Client: The target is a GH25 family lysozyme from Lactococcus lactis: VPSDFVFIKATEGTKYINPTWREQADQVTQANKLLGFYHFASTGNPIAEADFFISVVKDYIGKAVLVLDFEAGAINAWGNIGARQFLNRVKEKTGINPMIYMSAEVTR

The starting nanobody, numbered sequentially like the target, is: QVQLVESGGGLVQAGGSLKVSCAASGRTSGFPAMAWFRQAPGKEREFVSGINNIGVARYADSVKGRFTISRDNTKNTVSLQMDSLKPEDTAVYYCAAIELPRSSGGGLGGKYYWGQGTQVTVSS

Predicted starting complex, target first:
């Protein structure tokens, strides 16, 4: 079954940008599919990571679902408090409630 | 367990209108997207319309301008208002809820949960 909803990795940490994120986003938009972006959480400052994510995908605010990919090392470093800091910062800066993604092993 | 329950199907004359609705349960967090598909006798299931949790909607070309999808995130419900119905719109309409995919470098479709479907019949 073809997908009508596509999630694209945009950023990780405070410095990494997926080098093909814009080409991927353009292709999804041209195909008239639903679009989402995710930020892969690292072990840094949750607020700095949120600001970085927002700065990269700013042209798609209101057009794409925004997601925190919250796994392994970030869970250990941030805990629930750091994750909330990230999510609250995105909501504060964009007016959009982001979603959180955790692996099946973690989200049970 | 995720469950999707469709309602609102029925028989309507060509040119008429009908609204189908779908409620999703069994999950405390919402879905990033919900969608409607349809399957006519002897045909494959086809995409009709989808909507994400921030209200961005997409429509198949065959229904643009006639169908309107809407979503209530607080109730995890999605509705499809179908106007100017044609006999070729006759099908079983299926609600779908779409999970977030695993992280990768590329876009992958999420896991779909499906309802049992609701029959829409448009007579001439």
């Amino acid at each position: 079954v073809p997908s009508d909803f596509v999630f694209i990795k945009a950023t990780e940490g405070t410095k990494y940008i997926n080098p093909t994120w814009r080409e991927q986003a353009d292709q999804v938009t041209q195909a008239n599919k639903l679009l989402g972006f995710y930020h892969f959480a690292s072990t840094g400052n949750p607020i700095a990571e949120a600001d970085f994510f927002i700065s990269v995908v700013k042209d798609y605010i209101g057009k794409a679902v925004l997601v925190l990919d919250f796994e392994a090392g970030a869970i250990n470093a941030w805990g629930n408090i750091g994750a909330r800091q990230f999510l609250n910062r995105v909501k504060e800066k964009t007016g959009i409630n982001p979603m959180i993604y955790m692996s099946a092993e973690v989200t049970r | 367990q995720v469950q999707l329950v469709e309602s609102g199907g029925g028989l309507v004359q060509a040119g008429g209108s009908l609204k189908v609705s779908c409620a999703a349960s069994g999950r405390t967090s919402g879905f990033p997207a919900m969608a409607w598909f349809r399957q006519a006798p002897g045909k494959e299931r086809e995409f009709v319309s989808g909507i994400n949790n921030i209200g961005v909607a997409r429509y198949a070309d065959s229904v643009k301008g006639r169908f309107t999808i809407s979503r209530d995130n607080t109730k995890n419900t999605v509705s499809l208002q179908m106007d100017s119905l044609k006999p070729e719109d006759t099908a079983v309409y299926y609600c779908a809820a779409i999970e977030l995919p695993r992280s990768s470098g590329g876009g992958l479709g999420g896991k779909y949960y499906w309802g049992q479907g609701t029959q829409v019949t448009v007579s001439s």

Consultant: All structures and outcomes here are computed predictions, not experimental measurements.

Client: What does L100F with Y112V do to the nanobody?

Consultant: It is predicted to weaken binding greatly. In the binder's CDR3 loop, Leu100 rests against target Phe7, Val67 and Tyr101, while Tyr112 hydrogen-bonds to the backbone of target Asp4. Phenylalanine may crowd that patch, and valine's side chain cannot make the bond. The mutant has no reliable placement, so these are inferences from the old contacts.

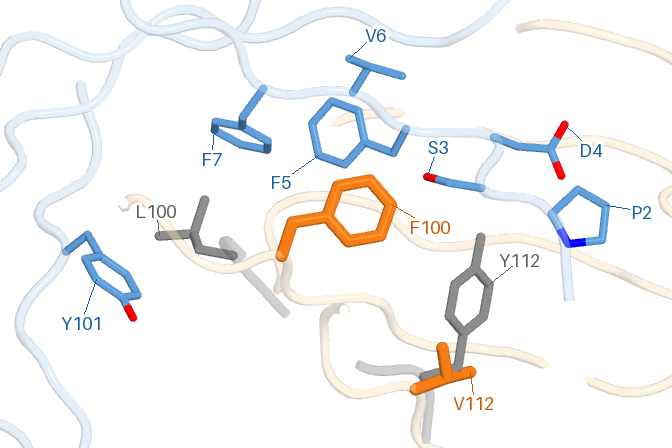
L100F and Y112V overlaid on the earlier pose near target Asp4, Phe7 and Tyr101, with old side chains gray, new ones orange and target residues blue. Throughout, dashed lines are the polar contacts of just the one model drawn; the discussion ignores those that don't recur across predictions.

Client: And V56T with L100R?

Consultant: This mutant comes out behind in the prediction. Val56, in CDR2, leans on target Lys63, and threonine makes that position more polar. Arginine brings charge to Leu100's hydrophobic patch. Either could hurt, but the new contacts are uncertain.

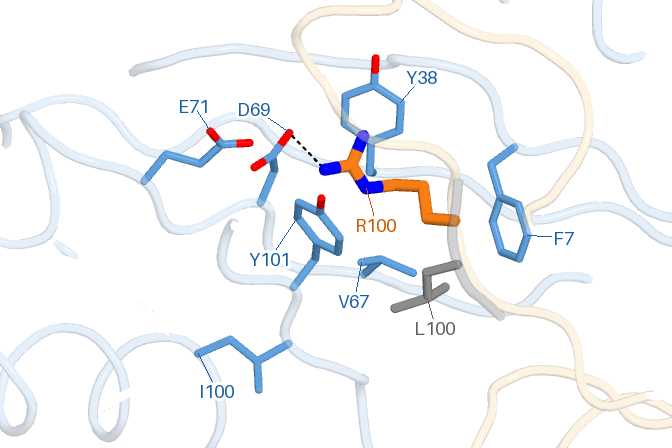
L100R near target Phe7, Val67 and Tyr101.

Client: What about L108V with Y112F?

Consultant: Predicted binding weakens sharply, and no dependable pose emerges. Binder Leu108 has no stable target contact to lose, so suspicion falls on Tyr112, where phenylalanine keeps the ring but lacks the hydrogen-bonding hydroxyl. The pair cannot separate the two effects.

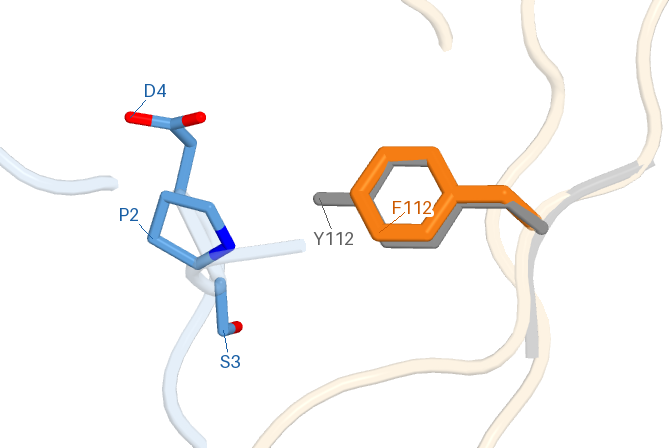
Y112F overlaid on the earlier pose beside target Pro2, Ser3 and Asp4.

Client: How does N53L with Y112H fare?

Consultant: It falls far behind in the prediction. Binder Asn53 only grazes target Val65 and Met99. Histidine can form hydrogen bonds but may be too short to reach target Asp4 as tyrosine does, though the geometry is unresolved.

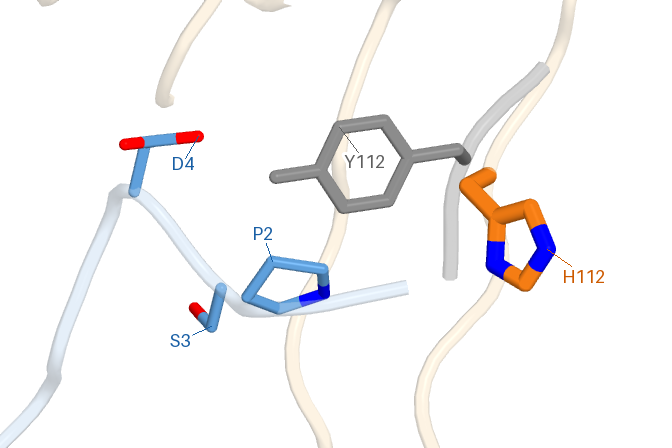
Y112H superimposed on the earlier pose near target Pro2, Ser3 and Asp4.

Client: And G50S with Y112N?

Consultant: This too is predicted to weaken binding greatly, with no trustworthy placement. Serine adds bulk where binder Gly50 skims target Leu34, and asparagine offers polarity without tyrosine's reach or ring.

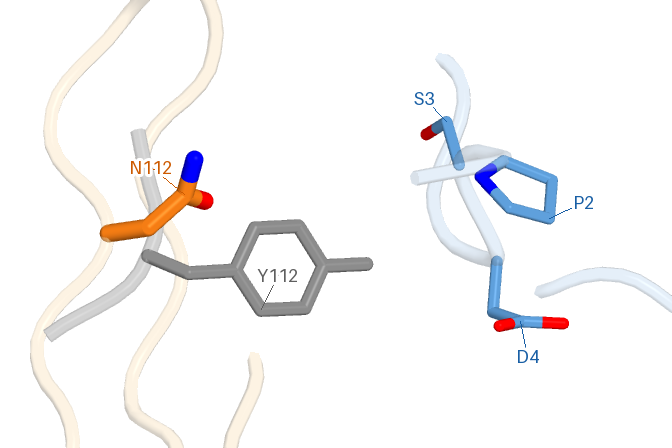
Y112N laid over the earlier pose beside target Pro2, Ser3 and Asp4.

Client: What happens with V56A and L100V?

Consultant: The mutant comes out behind in the prediction. Both replacements shorten hydrophobic side chains, plausibly loosening contact with target Lys63 and the patch around target Phe7. Where this binder would sit is unclear.

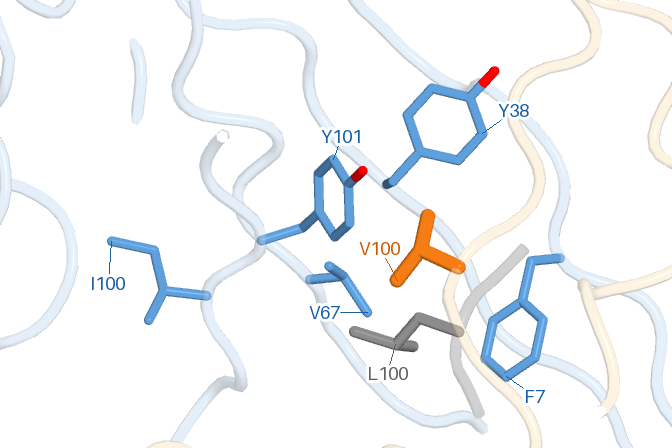
L100V near target Phe7, Val67 and Tyr101.

Client: How about I54N with S103Y?

Consultant: Binding is predicted to weaken. Binder Ile54 lies against the target's Gly62, Lys63 and Ala64 loop, which polar asparagine may cover less well. Binder Ser103 only brushes target Tyr38 and Glu71, and without a reliable pose I cannot say whether tyrosine fits.

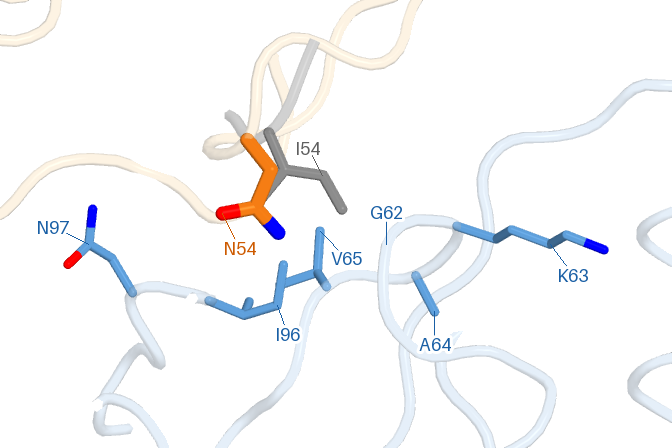
I54N beside target Gly62, Lys63 and Ala64.

Client: And R102L with Y112M?

Consultant: That pair ends up behind in the prediction, its contacts uncertain. Binder Arg102 forms a salt bridge with target Glu71 and rests on target Tyr101. Leucine cannot keep the bridge, and methionine is a poor substitute for Tyr112's hydrogen bonding.

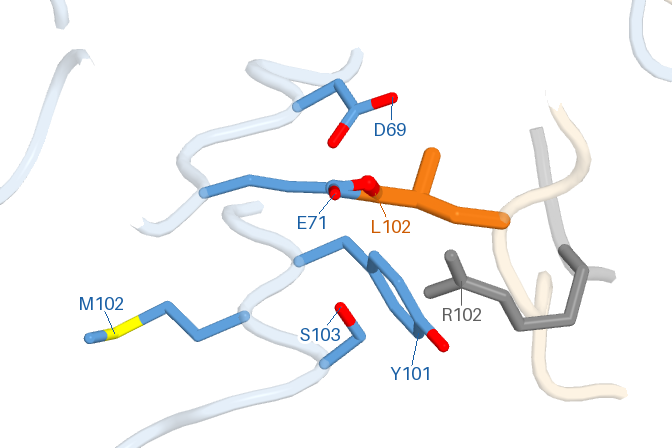
R102L near target Asp69, Glu71 and Tyr101.

Client: What do Y59F and R102E do?

Consultant: Predicted binding is about unchanged, so the starting nanobody remains the working design. Binder position 59 grazes target Asn32 either way. Glu102 loses the salt bridge and only brushes target Tyr101 and Ala104. However, binder Leu108 and Gly110 gain backbone-to-backbone hydrogen bonds with target Phe7 and Phe5, and this pairing along a strand may offset the loss.

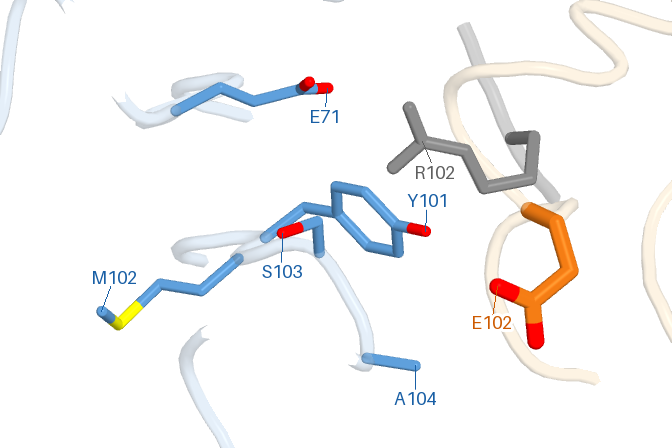
R102E near target Glu71, Tyr101 and Ala104.

Client: What about R58D with G110D?

Consultant: It lands far behind in the prediction, without a credible pose. Binder Arg58 forms a salt bridge with target Asp4, hydrogen-bonds to the backbone of target Asn32, and lies along Asn32 to Leu34. Aspartate there could repel Asp4. Binder Gly110 has no steady contact, but replacing it adds charge and may restrict the loop.

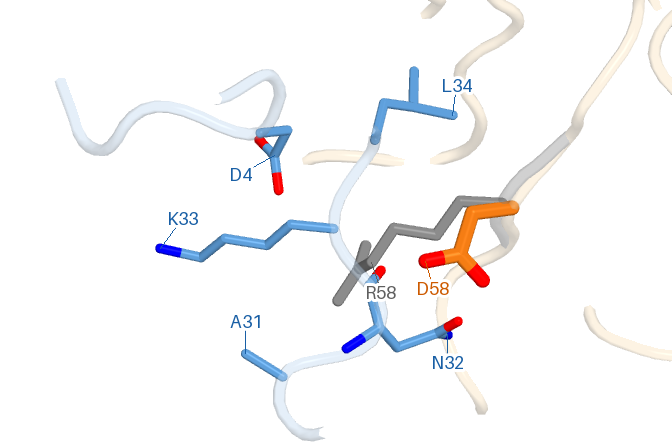
R58D overlaid on the earlier pose near target Asp4, Asn32 and Leu34.

Client: And L100A with Y112V?

Consultant: These are predicted to weaken binding. The new contacts are unresolved, but alanine probably leaves a gap over target Phe7 and Val67, while valine cannot supply the side-chain bond to target Asp4.

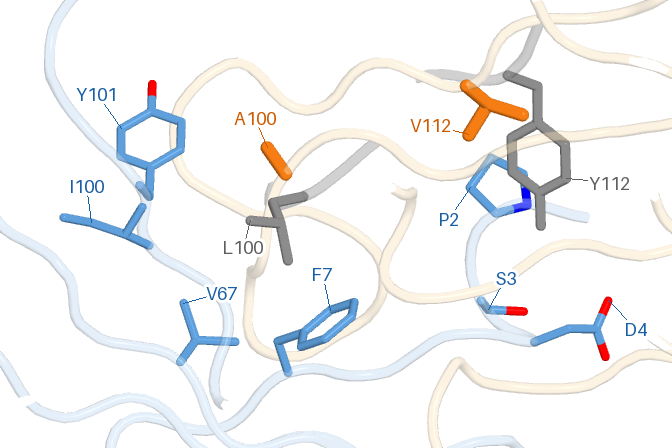
L100A and Y112V near target Asp4, Phe7, Val67 and Tyr101.

Client: How does V56Q with G105W do?

Consultant: It comes out behind in the prediction. Glutamine puts a longer, polar side chain beside target Lys63, and tryptophan adds great bulk where binder Gly105 skims target Tyr38. With no firm placement, the cause stays open.

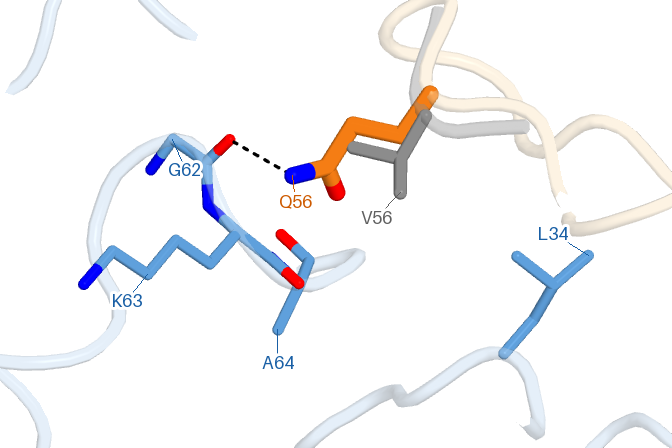
V56Q near target Leu34 and Lys63.

Client: What about F31L with P101G?

Consultant: This is predicted to strengthen binding greatly, and it becomes the working design. In CDR1, position 31 grazes target Met99 before and after. Binder Gly101 gives up proline's contact with target Phe7 and only brushes target Tyr101. The gains lie elsewhere: binder Leu100 reaches target Met99, while binder Arg102 and Leu108 make backbone hydrogen bonds to target Tyr101 and Tyr38. Glycine's flexibility may let CDR3 settle better, although neither replacement is tested alone.

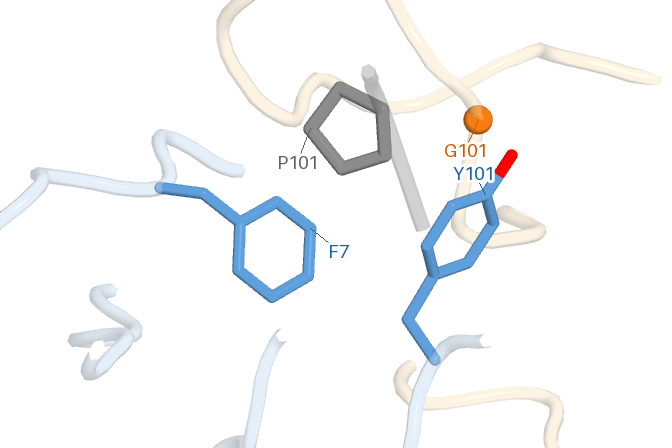
P101G beside target Phe7 and Tyr101.

Client: And adding A33K with G109Y?

Consultant: The mutant drops far behind the working design in the prediction. Binder Ala33 sits against target Phe5, whereas lysine finds no stable contact, and binder Tyr109 only skims target Phe5 and Phe7. The binder shifts: its Pro32 leaves target Phe5, Phe7 and Met99, and its CDR2 meets target Asn80 and Arg84. A long, charged side chain probably suits this aromatic surface poorly.

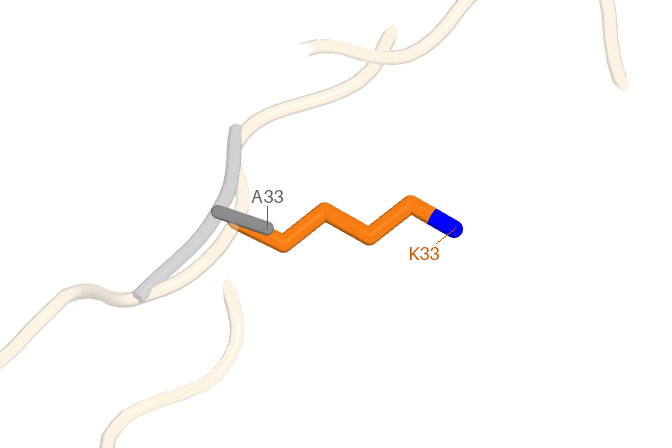
A33K with the old binder laid onto the new pose, and no target residue near enough to draw.

Client: What do P32A and G110P do?

Consultant: They come out ahead in the prediction and join the working design. Binder Ala32 keeps target Phe7 and Met99 but releases Phe5. Where binder Gly110 merely brushed Phe7, proline lies against both Phe5 and Phe7, and binder Val56 gains target Leu34. Proline's nonpolar ring plausibly suits these aromatics, though either replacement could contribute.

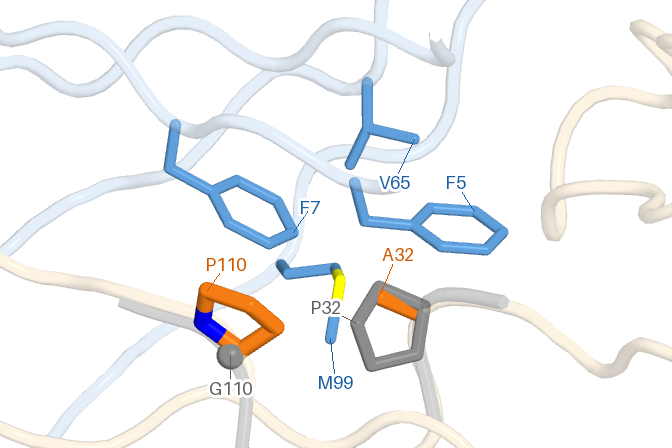
P32A and G110P near target Phe5, Phe7 and Met99.

Client: And G50L with R102V?

Consultant: Binding is predicted to weaken greatly, so neither is kept. Binder Leu50 gains contact with target Asp4 and Leu34. Val102 still touches target Tyr101 but loses arginine's salt bridges to target Asp69 and Glu71. Binder Ala32 and Asn52 pick up target Phe5 as Pro110 loses it, and binder Tyr59 loses its backbone hydrogen bond to target Asn32. Lost charge pairing and crowding by leucine are both possible causes.

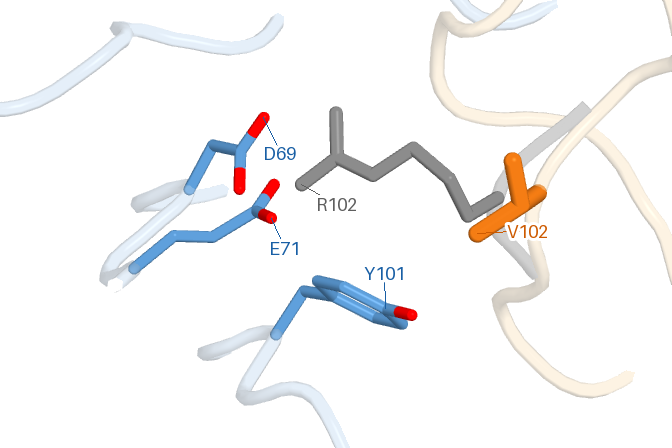
R102V near target Asp69, Glu71 and Tyr101.

Client: Which design is best overall?

Consultant: The one carrying F31L, P32A, P101G and G110P, which comes out far ahead of the start in the prediction, with a confidently modelled interface: QVQLVESGGGLVQAGGSLKVSCAASGRTSGLAAMAWFRQAPGKEREFVSGINNIGVARYADSVKGRFTISRDNTKNTVSLQMDSLKPEDTAVYYCAAIELGRSSGGGLGPKYYWGQGTQVTVSS

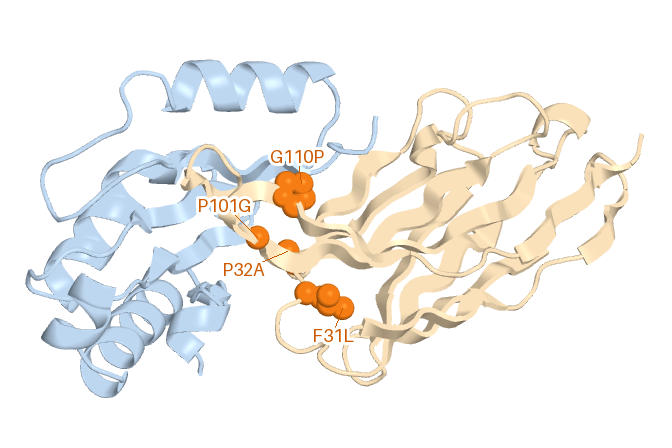
The final complex, with the target pale blue, the binder pale orange and side chains changed from the start as orange spheres.

Client: What does this target want from a binder?

Consultant: The predictions favor nonpolar cover for the target's strand residues Phe5, Phe7, Val67, Met99 and Tyr101. The binder supplies it through small alanines at 32, 33 and 35, aliphatic Ile98, Leu100 and Leu108, and Pro110, perhaps helped by flexible Gly101. Its hydrophobic Ile54 and Val56 cover the loop around target Lys63.

They also favor binder Arg102 beside target Asp69 and Glu71, although one mutant with new backbone bonds holds level without it. Binder Arg58 and Tyr112 look worth keeping, but in the final model they rest against target Asn32 and Leu34, and Pro2, respectively, so their initial bonds to Asp4 may not be the whole reason.

Since every replacement comes paired, the cautions are inferences: avoid charge at binder positions 33 and 100, resizing Leu100, polar residues at 54 and 56, acid at 58, and replacing Tyr112.